# Nanobody Recognition of Bradyrhizobium ParE

The surface covered by the nanobody lay mostly near the N-terminus of the plasmid stabilization system protein ParE from Bradyrhizobium. It ran from a short strand through a loop and across neighbouring helices. All structures were predicted, and every binding outcome was scored from those models rather than measured.

Target sequence: MNIRYTLPALADLDSILTYIAEASPQGAARVQKRIQDVIGLLLAHPEIGLRTDDPDIRRLTTTPYPFLVIYEIGTQEIIIHAIRHGARDPGRMPGARDSD

Starting nanobody (VHH): EVQLVESGGGLVQPGGSLRLSCAASGFTFSKYFMSWVRQAPGKGLEWVATILRSGGFAYYVDSVKGRFTISRDNAKKSLYLQMNSLRAEDTAVYYCARLPLKNDGLPTVENFDHRGQGTLVTVSS

Numbering is sequential along each chain and follows no antibody scheme. ParE offered the hydrophobic side chains of Tyr5, Leu7, Leu10, Ala11 and Leu13, together with charged Arg4 and Asp14 and polar Gln32 and Gln36. Each variant was compared with the baseline, the best design up to that point.

## 1. P100D

The CDR3 change P100D outperformed the starting design in silico and became the baseline. Pro100 had rested against target Leu7, which Asp100 only grazed. Elsewhere, binder Leu101 and Pro107 now met Leu7 and binder Asp104 met target Pro8, although binder Ser54 lost its hydrogen bond to target Asp14. Removing the rigid proline may have let the loop settle more fully onto the helix.

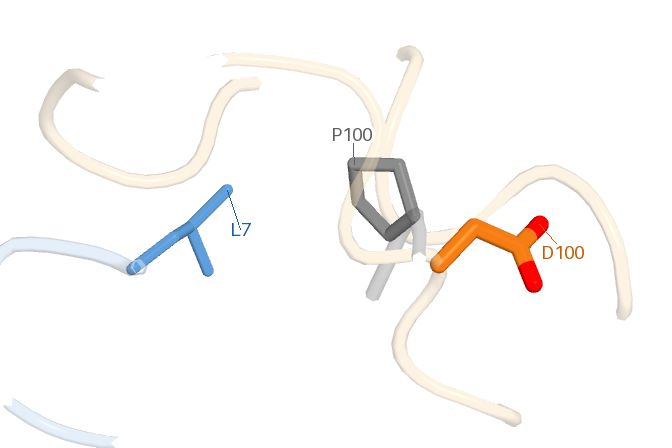
P100D beside target Leu7, with the old side chain in gray, the new one in orange and the target in blue. Throughout, dashed lines are the polar contacts of just the one model drawn; a bond that most other predictions lack is treated as absent in the text.

## 2. L101V

With L101V in CDR3, the variant scored far below the baseline, so leucine stayed. Leu101 had touched target Leu7, but the valine variant could not be placed reliably on ParE. The shorter side chain perhaps lacked the reach for this hydrophobic contact.

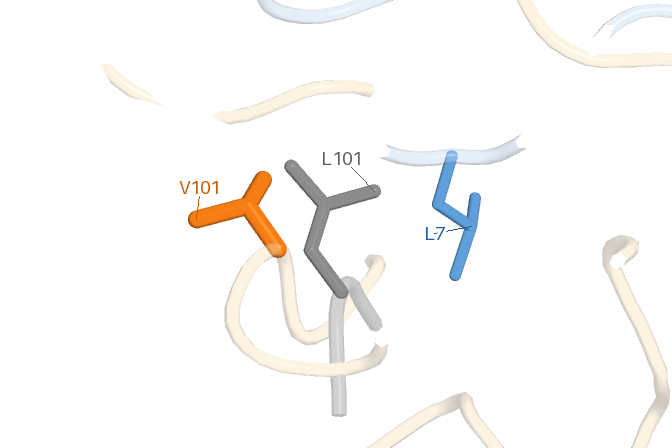
L101V beside target Leu7.

## 3. F33H

F33H, in CDR1, was expected to give a much weaker binder and was dropped. Phe33 had covered target Leu10, Ala11 and Asp14, whereas histidine yielded no dependable model of the complex. Its polar ring may have been a poor match for the nonpolar part of this patch.

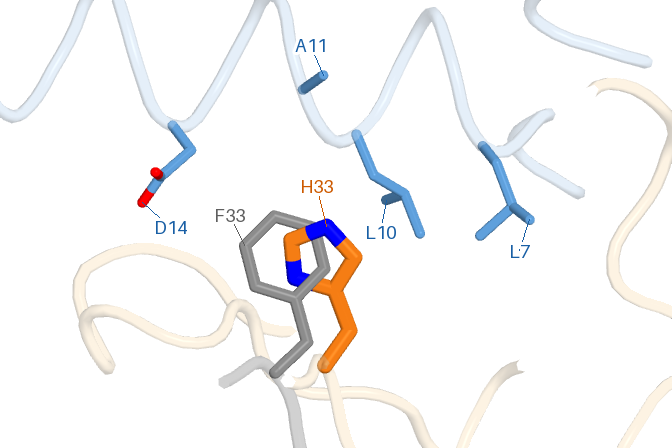
F33H with target Leu7, Leu10, Ala11 and Asp14.

## 4. L106I

The CDR3 change L106I underperformed heavily in silico and was not kept. Leu106 had lain against target Arg4, Thr6 and Ile79, and with isoleucine the binding mode became uncertain. The contacts did not explain so large a penalty for exchanging isomers.

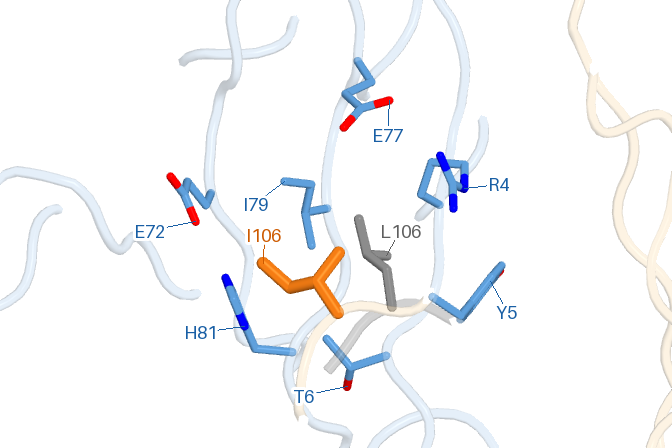
L106I near target Arg4, Thr6 and Ile79.

## 5. R53K and F57N

Together, the CDR2 changes R53K and F57N scored far below the baseline and were discarded. Arg53 had formed a salt bridge with target Asp14, while Phe57 had spanned target Tyr5, Leu13, Gln32 and Gln36. No trustworthy complex emerged. Lysine kept the charge without arginine's hydrogen-bonding geometry, and asparagine removed the aromatic surface, but their effects could not be separated.

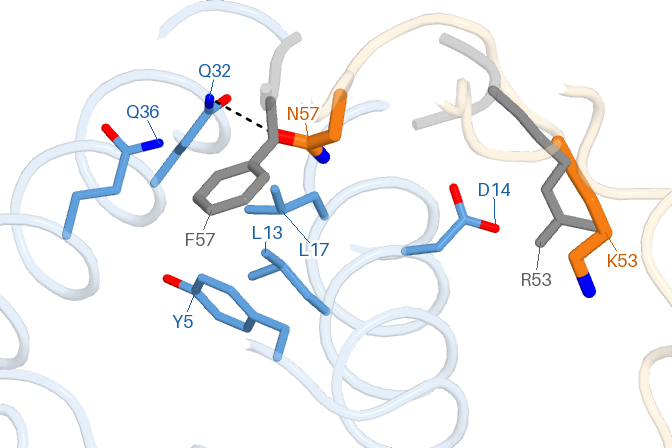
R53K and F57N with target Tyr5, Leu13, Asp14, Gln32 and Gln36.

## 6. N103G

N103G, in CDR3, gave a variant expected to be a stronger binder, and it was carried forward. Both asparagine and glycine only skimmed target Leu7 and Pro8. Around them, binder Leu101 shifted from target Leu7 to Leu10 and Ala11, and framework Asp62 gained a backbone hydrogen bond with target Asn2. Binder Leu99 and Asp104 left target Leu7 and Pro8, respectively. The benefit probably came through loop shape, since glycine allows backbone angles that other residues resist.

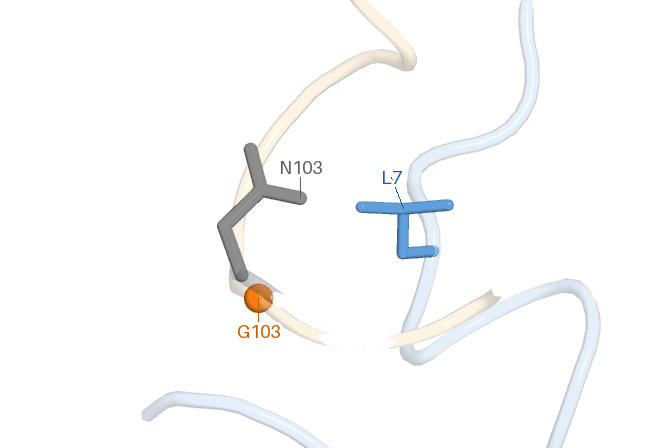
N103G beside target Leu7.

## 7. N111P

The variant bearing N111P in CDR3 scored far below the baseline, and asparagine remained. Asn111 had contacted target Leu7, but the proline variant had no convincing placement. Proline lacks a backbone amide hydrogen and restricts rotation, either of which could have distorted the loop.

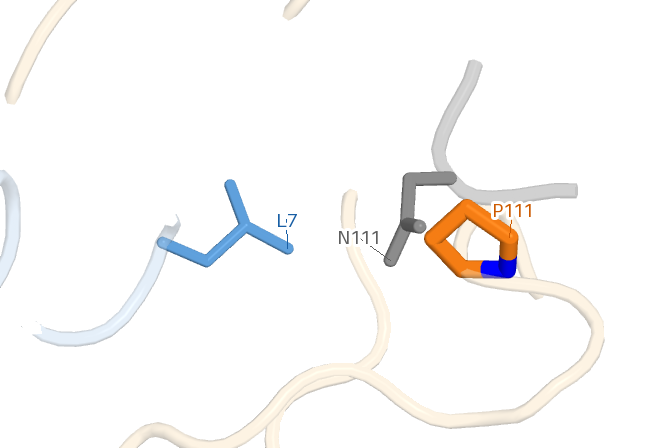
N111P beside target Leu7.

## 8. Y59M and L101W

Pairing Y59M in CDR2 with L101W in CDR3 was predicted to give a much weaker binder, and neither was retained. Met59 preserved tyrosine's contacts with target Tyr5 and Leu10, while Trp101 kept target Ala11 but lost Leu10. Binder Leu99 regained target Leu7 as binder Asn111 left it, and the bond from framework Asp62 to target Asn2 disappeared. Tryptophan may have been too bulky, or the tyrosine ring may have been needed.

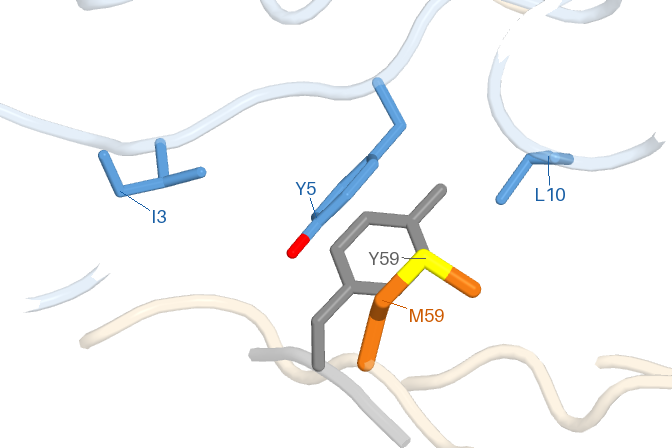
Y59M with target Ile3, Tyr5 and Leu10.

## 9. Y59R

In silico, the CDR2 change Y59R greatly underperformed the baseline and was set aside. Tyr59 had leaned on target Tyr5 and Leu10, and arginine left the complex poorly defined. A flexible, charged side chain plausibly suited these hydrophobic partners less well than a flat ring.

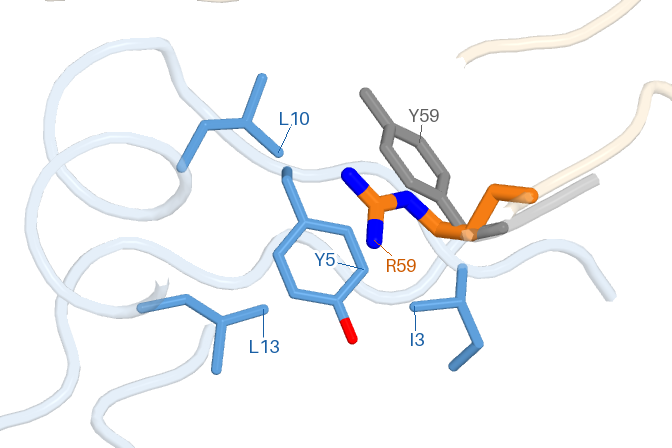
Y59R with target Ile3, Tyr5, Leu10 and Leu13.

## 10. F33V

F33V, in CDR1, scored above the baseline and was adopted. Valine gave up phenylalanine's contact with target Leu10 but stayed against Asp14. Binder Arg53 gained a backbone hydrogen bond with Asp14 and a contact with target Thr18, while framework Asp62 lost its bond to target Asn2. A smaller nonpolar residue may have made room for CDR2 to engage the helix.

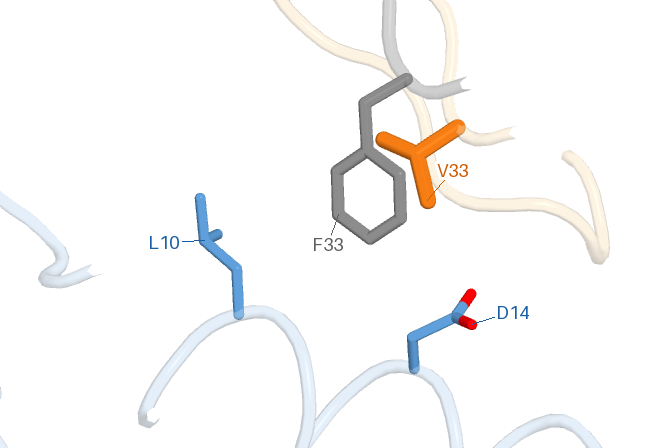
F33V with target Leu10 and Asp14.

## 11. G56M

The CDR2 change G56M scored about level with the baseline and was not taken up. Gly56 had made a backbone hydrogen bond with target Gln32, whereas Met56 lay across target Pro25, Ala28 and Ala29. The new nonpolar contacts may simply have offset the lost bond.

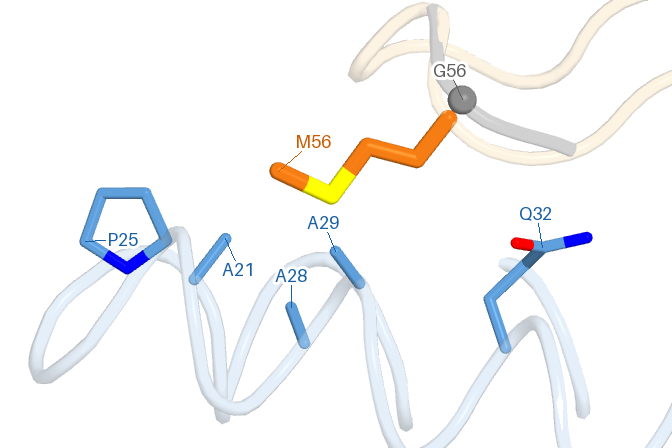
G56M with target Pro25, Ala28, Ala29 and Gln32.

## 12. V33K

A far weaker binder was expected from V33K in CDR1, so valine stayed. Val33 had sat against target Asp14, yet offering that acid a positive partner produced no reliable binding mode. Lysine was perhaps too long, or too costly to strip of water at this position.

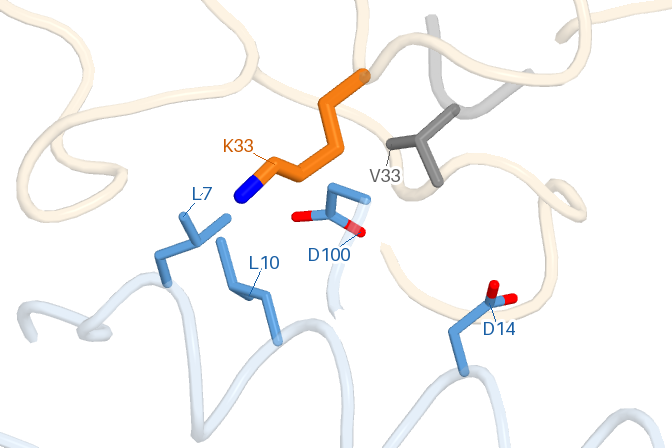
V33K near target Leu7, Leu10 and Asp14.

## 13. F57S

F57S, in CDR2, performed much like the baseline in silico, and phenylalanine was retained. Phe57 had contacted target Tyr5, Leu13, Leu17, Gln32 and Gln36, with a backbone hydrogen bond to Gln32. Ser57 merely rested against Gln32. The contacts did not explain why this loss cost so little.

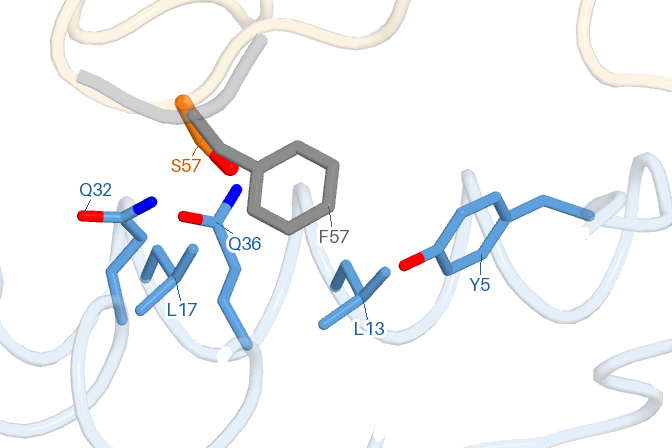
F57S with target Tyr5, Leu13, Leu17, Gln32 and Gln36.

## 14. R53E and L106I

R53E in CDR2, combined with L106I in CDR3, scored far below the baseline, and both were dropped. Arg53 had held target Asp14 through a salt bridge and a backbone hydrogen bond, and had also hydrogen-bonded to target Thr18. Leu106 had touched target Arg4 and Thr6. The variant could not be positioned with confidence. Glutamate would probably repel Asp14, but L106I had already been costly alone, so the charge reversal could not be singled out.

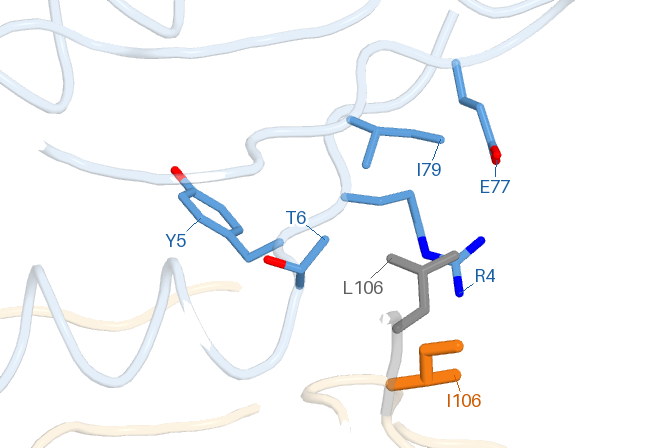
L106I near target Arg4 and Thr6, with the variant superimposed on the earlier design's pose.

## 15. A58T and L101F

The variant with A58T in CDR2 and L101F in CDR3 outperformed the baseline in silico and replaced it. Thr58 kept alanine's backbone hydrogen bond with target Gln36. Phe101 added target Leu7 to the Leu10 and Ala11 that leucine had covered, and binder Leu99 also returned to Leu7. A broad ring across this hydrophobic face was a plausible source of the gain, although neither change was tested alone.

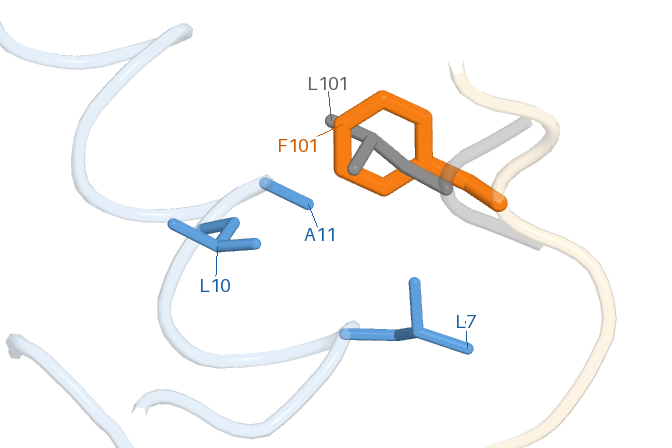
L101F with target Leu7, Leu10 and Ala11.

## 16. L106V

L106V, in CDR3, left predicted binding essentially unchanged, and the baseline stood. Valine kept leucine's contact with target Arg4 but lost Thr6. Because valine and isoleucine both branch next to the backbone, branching alone could not account for the L106I result, though the baselines differed.

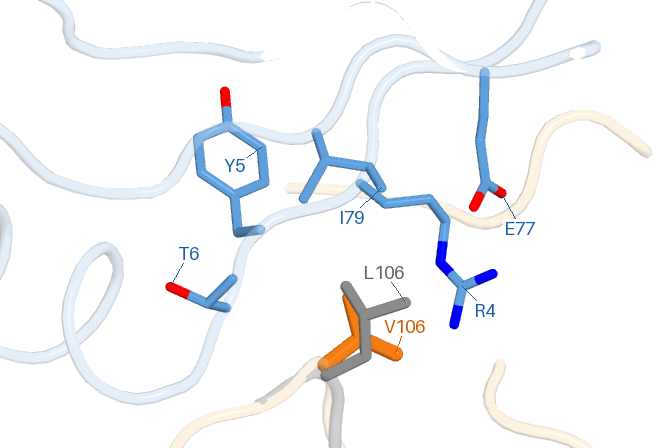
L106V near target Arg4 and Thr6.

## 17. G103I

With G103I in CDR3, the design underperformed by a wide margin in silico, so glycine remained. Gly103 had brushed target Leu7 and Pro8, and Ile103 brushed only Leu7. So small a difference in contact suggested that the cost lay in fitting a bulky, branched residue into the loop.

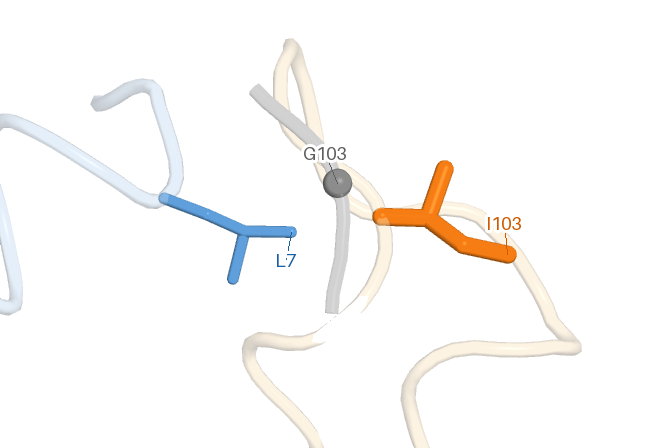
G103I beside target Leu7.

## 18. L99D and N111Q

The CDR3 changes L99D and N111Q scored below the baseline and were not carried forward. Both original residues had touched target Leu7. Gln111 still did, but Asp99 found no lasting partner on ParE. Binder Phe101 also lost Leu7, binder Phe57 lost target Leu17, and binder Thr58 lost its bond to target Gln36.

In exchange, binder Tyr59 met target Arg4 and hydrogen-bonded to the backbone of target Tyr5, while framework Asp62 formed a salt bridge with Arg4. These gains apparently did not repay the thinner hydrophobic cover over Leu7.

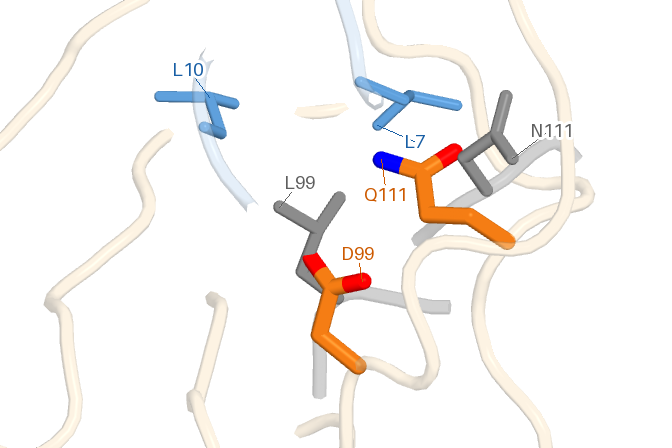
L99D and N111Q with target Leu7 and Leu10.

## 19. G56M and P107I

Combining G56M in CDR2 with P107I in CDR3 was expected to yield a stronger binder, and both were kept. Met56 covered target Pro25, Ala28 and Ala29, this time preserving the backbone hydrogen bond with Gln32. Ile107 reached target Leu10 as well as the Leu7 that proline had touched.

Binder Tyr59 gained a hydrogen bond to the backbone of target Tyr5, and framework Asp62 a salt bridge with target Arg4. Binder Phe57 withdrew from target Leu17 and Gln32, and binder Thr58 lost its bond to target Gln36. Since G56M alone had been neutral on an earlier baseline, the gain may have come from P107I or from the combination.

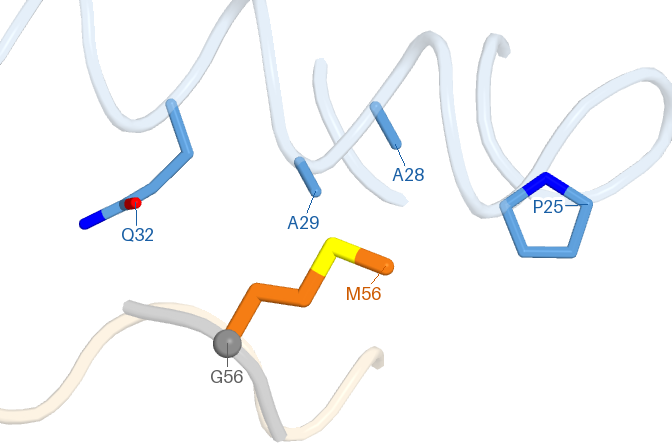
G56M with target Pro25, Ala28, Ala29 and Gln32.

## The resulting design

Variant 19 was the best of the series. It carried F33V, G56M, A58T, P100D, L101F, N103G and P107I, scored far above the starting design, and had a confidently predicted interface.

Final sequence: EVQLVESGGGLVQPGGSLRLSCAASGFTFSKYVMSWVRQAPGKGLEWVATILRSGMFTYYVDSVKGRFTISRDNAKKSLYLQMNSLRAEDTAVYYCARLDFKGDGLITVENFDHRGQGTLVTVSS

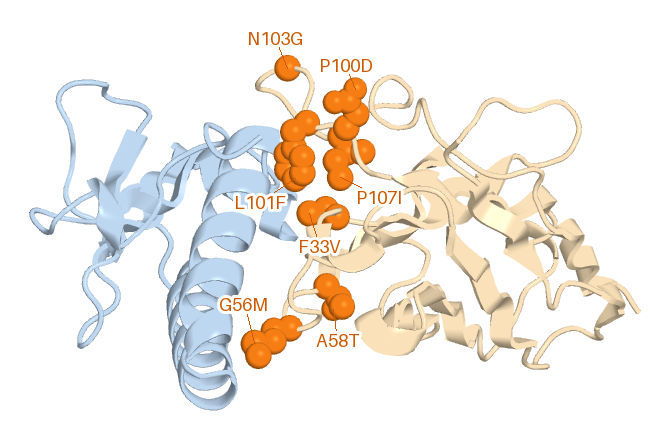
The whole final complex, with ParE in pale blue, the nanobody in pale orange and side chains differing from the start as orange spheres.

## What ParE asked of a binder

The predictions favored hydrophobic cover over target Leu7, Leu10 and Ala11, supplied by Leu99, Phe101 and Ile107 of CDR3, with Asn111 alongside. They also preferred Asp100 and Gly103 in that loop, probably for their influence on its shape.

Near target Asp14, the favored arrangement was a small nonpolar residue at binder position 33 and a salt-bridging Arg53. Along the target strand, aromatic binder Tyr59 engaged Tyr5 and acidic binder Asp62 paired with Arg4. Binder Met56 added nonpolar contact around target Ala28, though it brought no gain alone, and position 57 tolerated serine despite phenylalanine's broad contacts.

The predictions disfavored histidine or lysine at binder position 33, arginine at 59, valine at 101, isoleucine at 103 or 106, and proline at 111. Replacing Arg53, or introducing Met59, Asp99, Trp101 or Gln111, also accompanied lower rankings, but these changes were tested only in pairs, so their individual costs remained uncertain.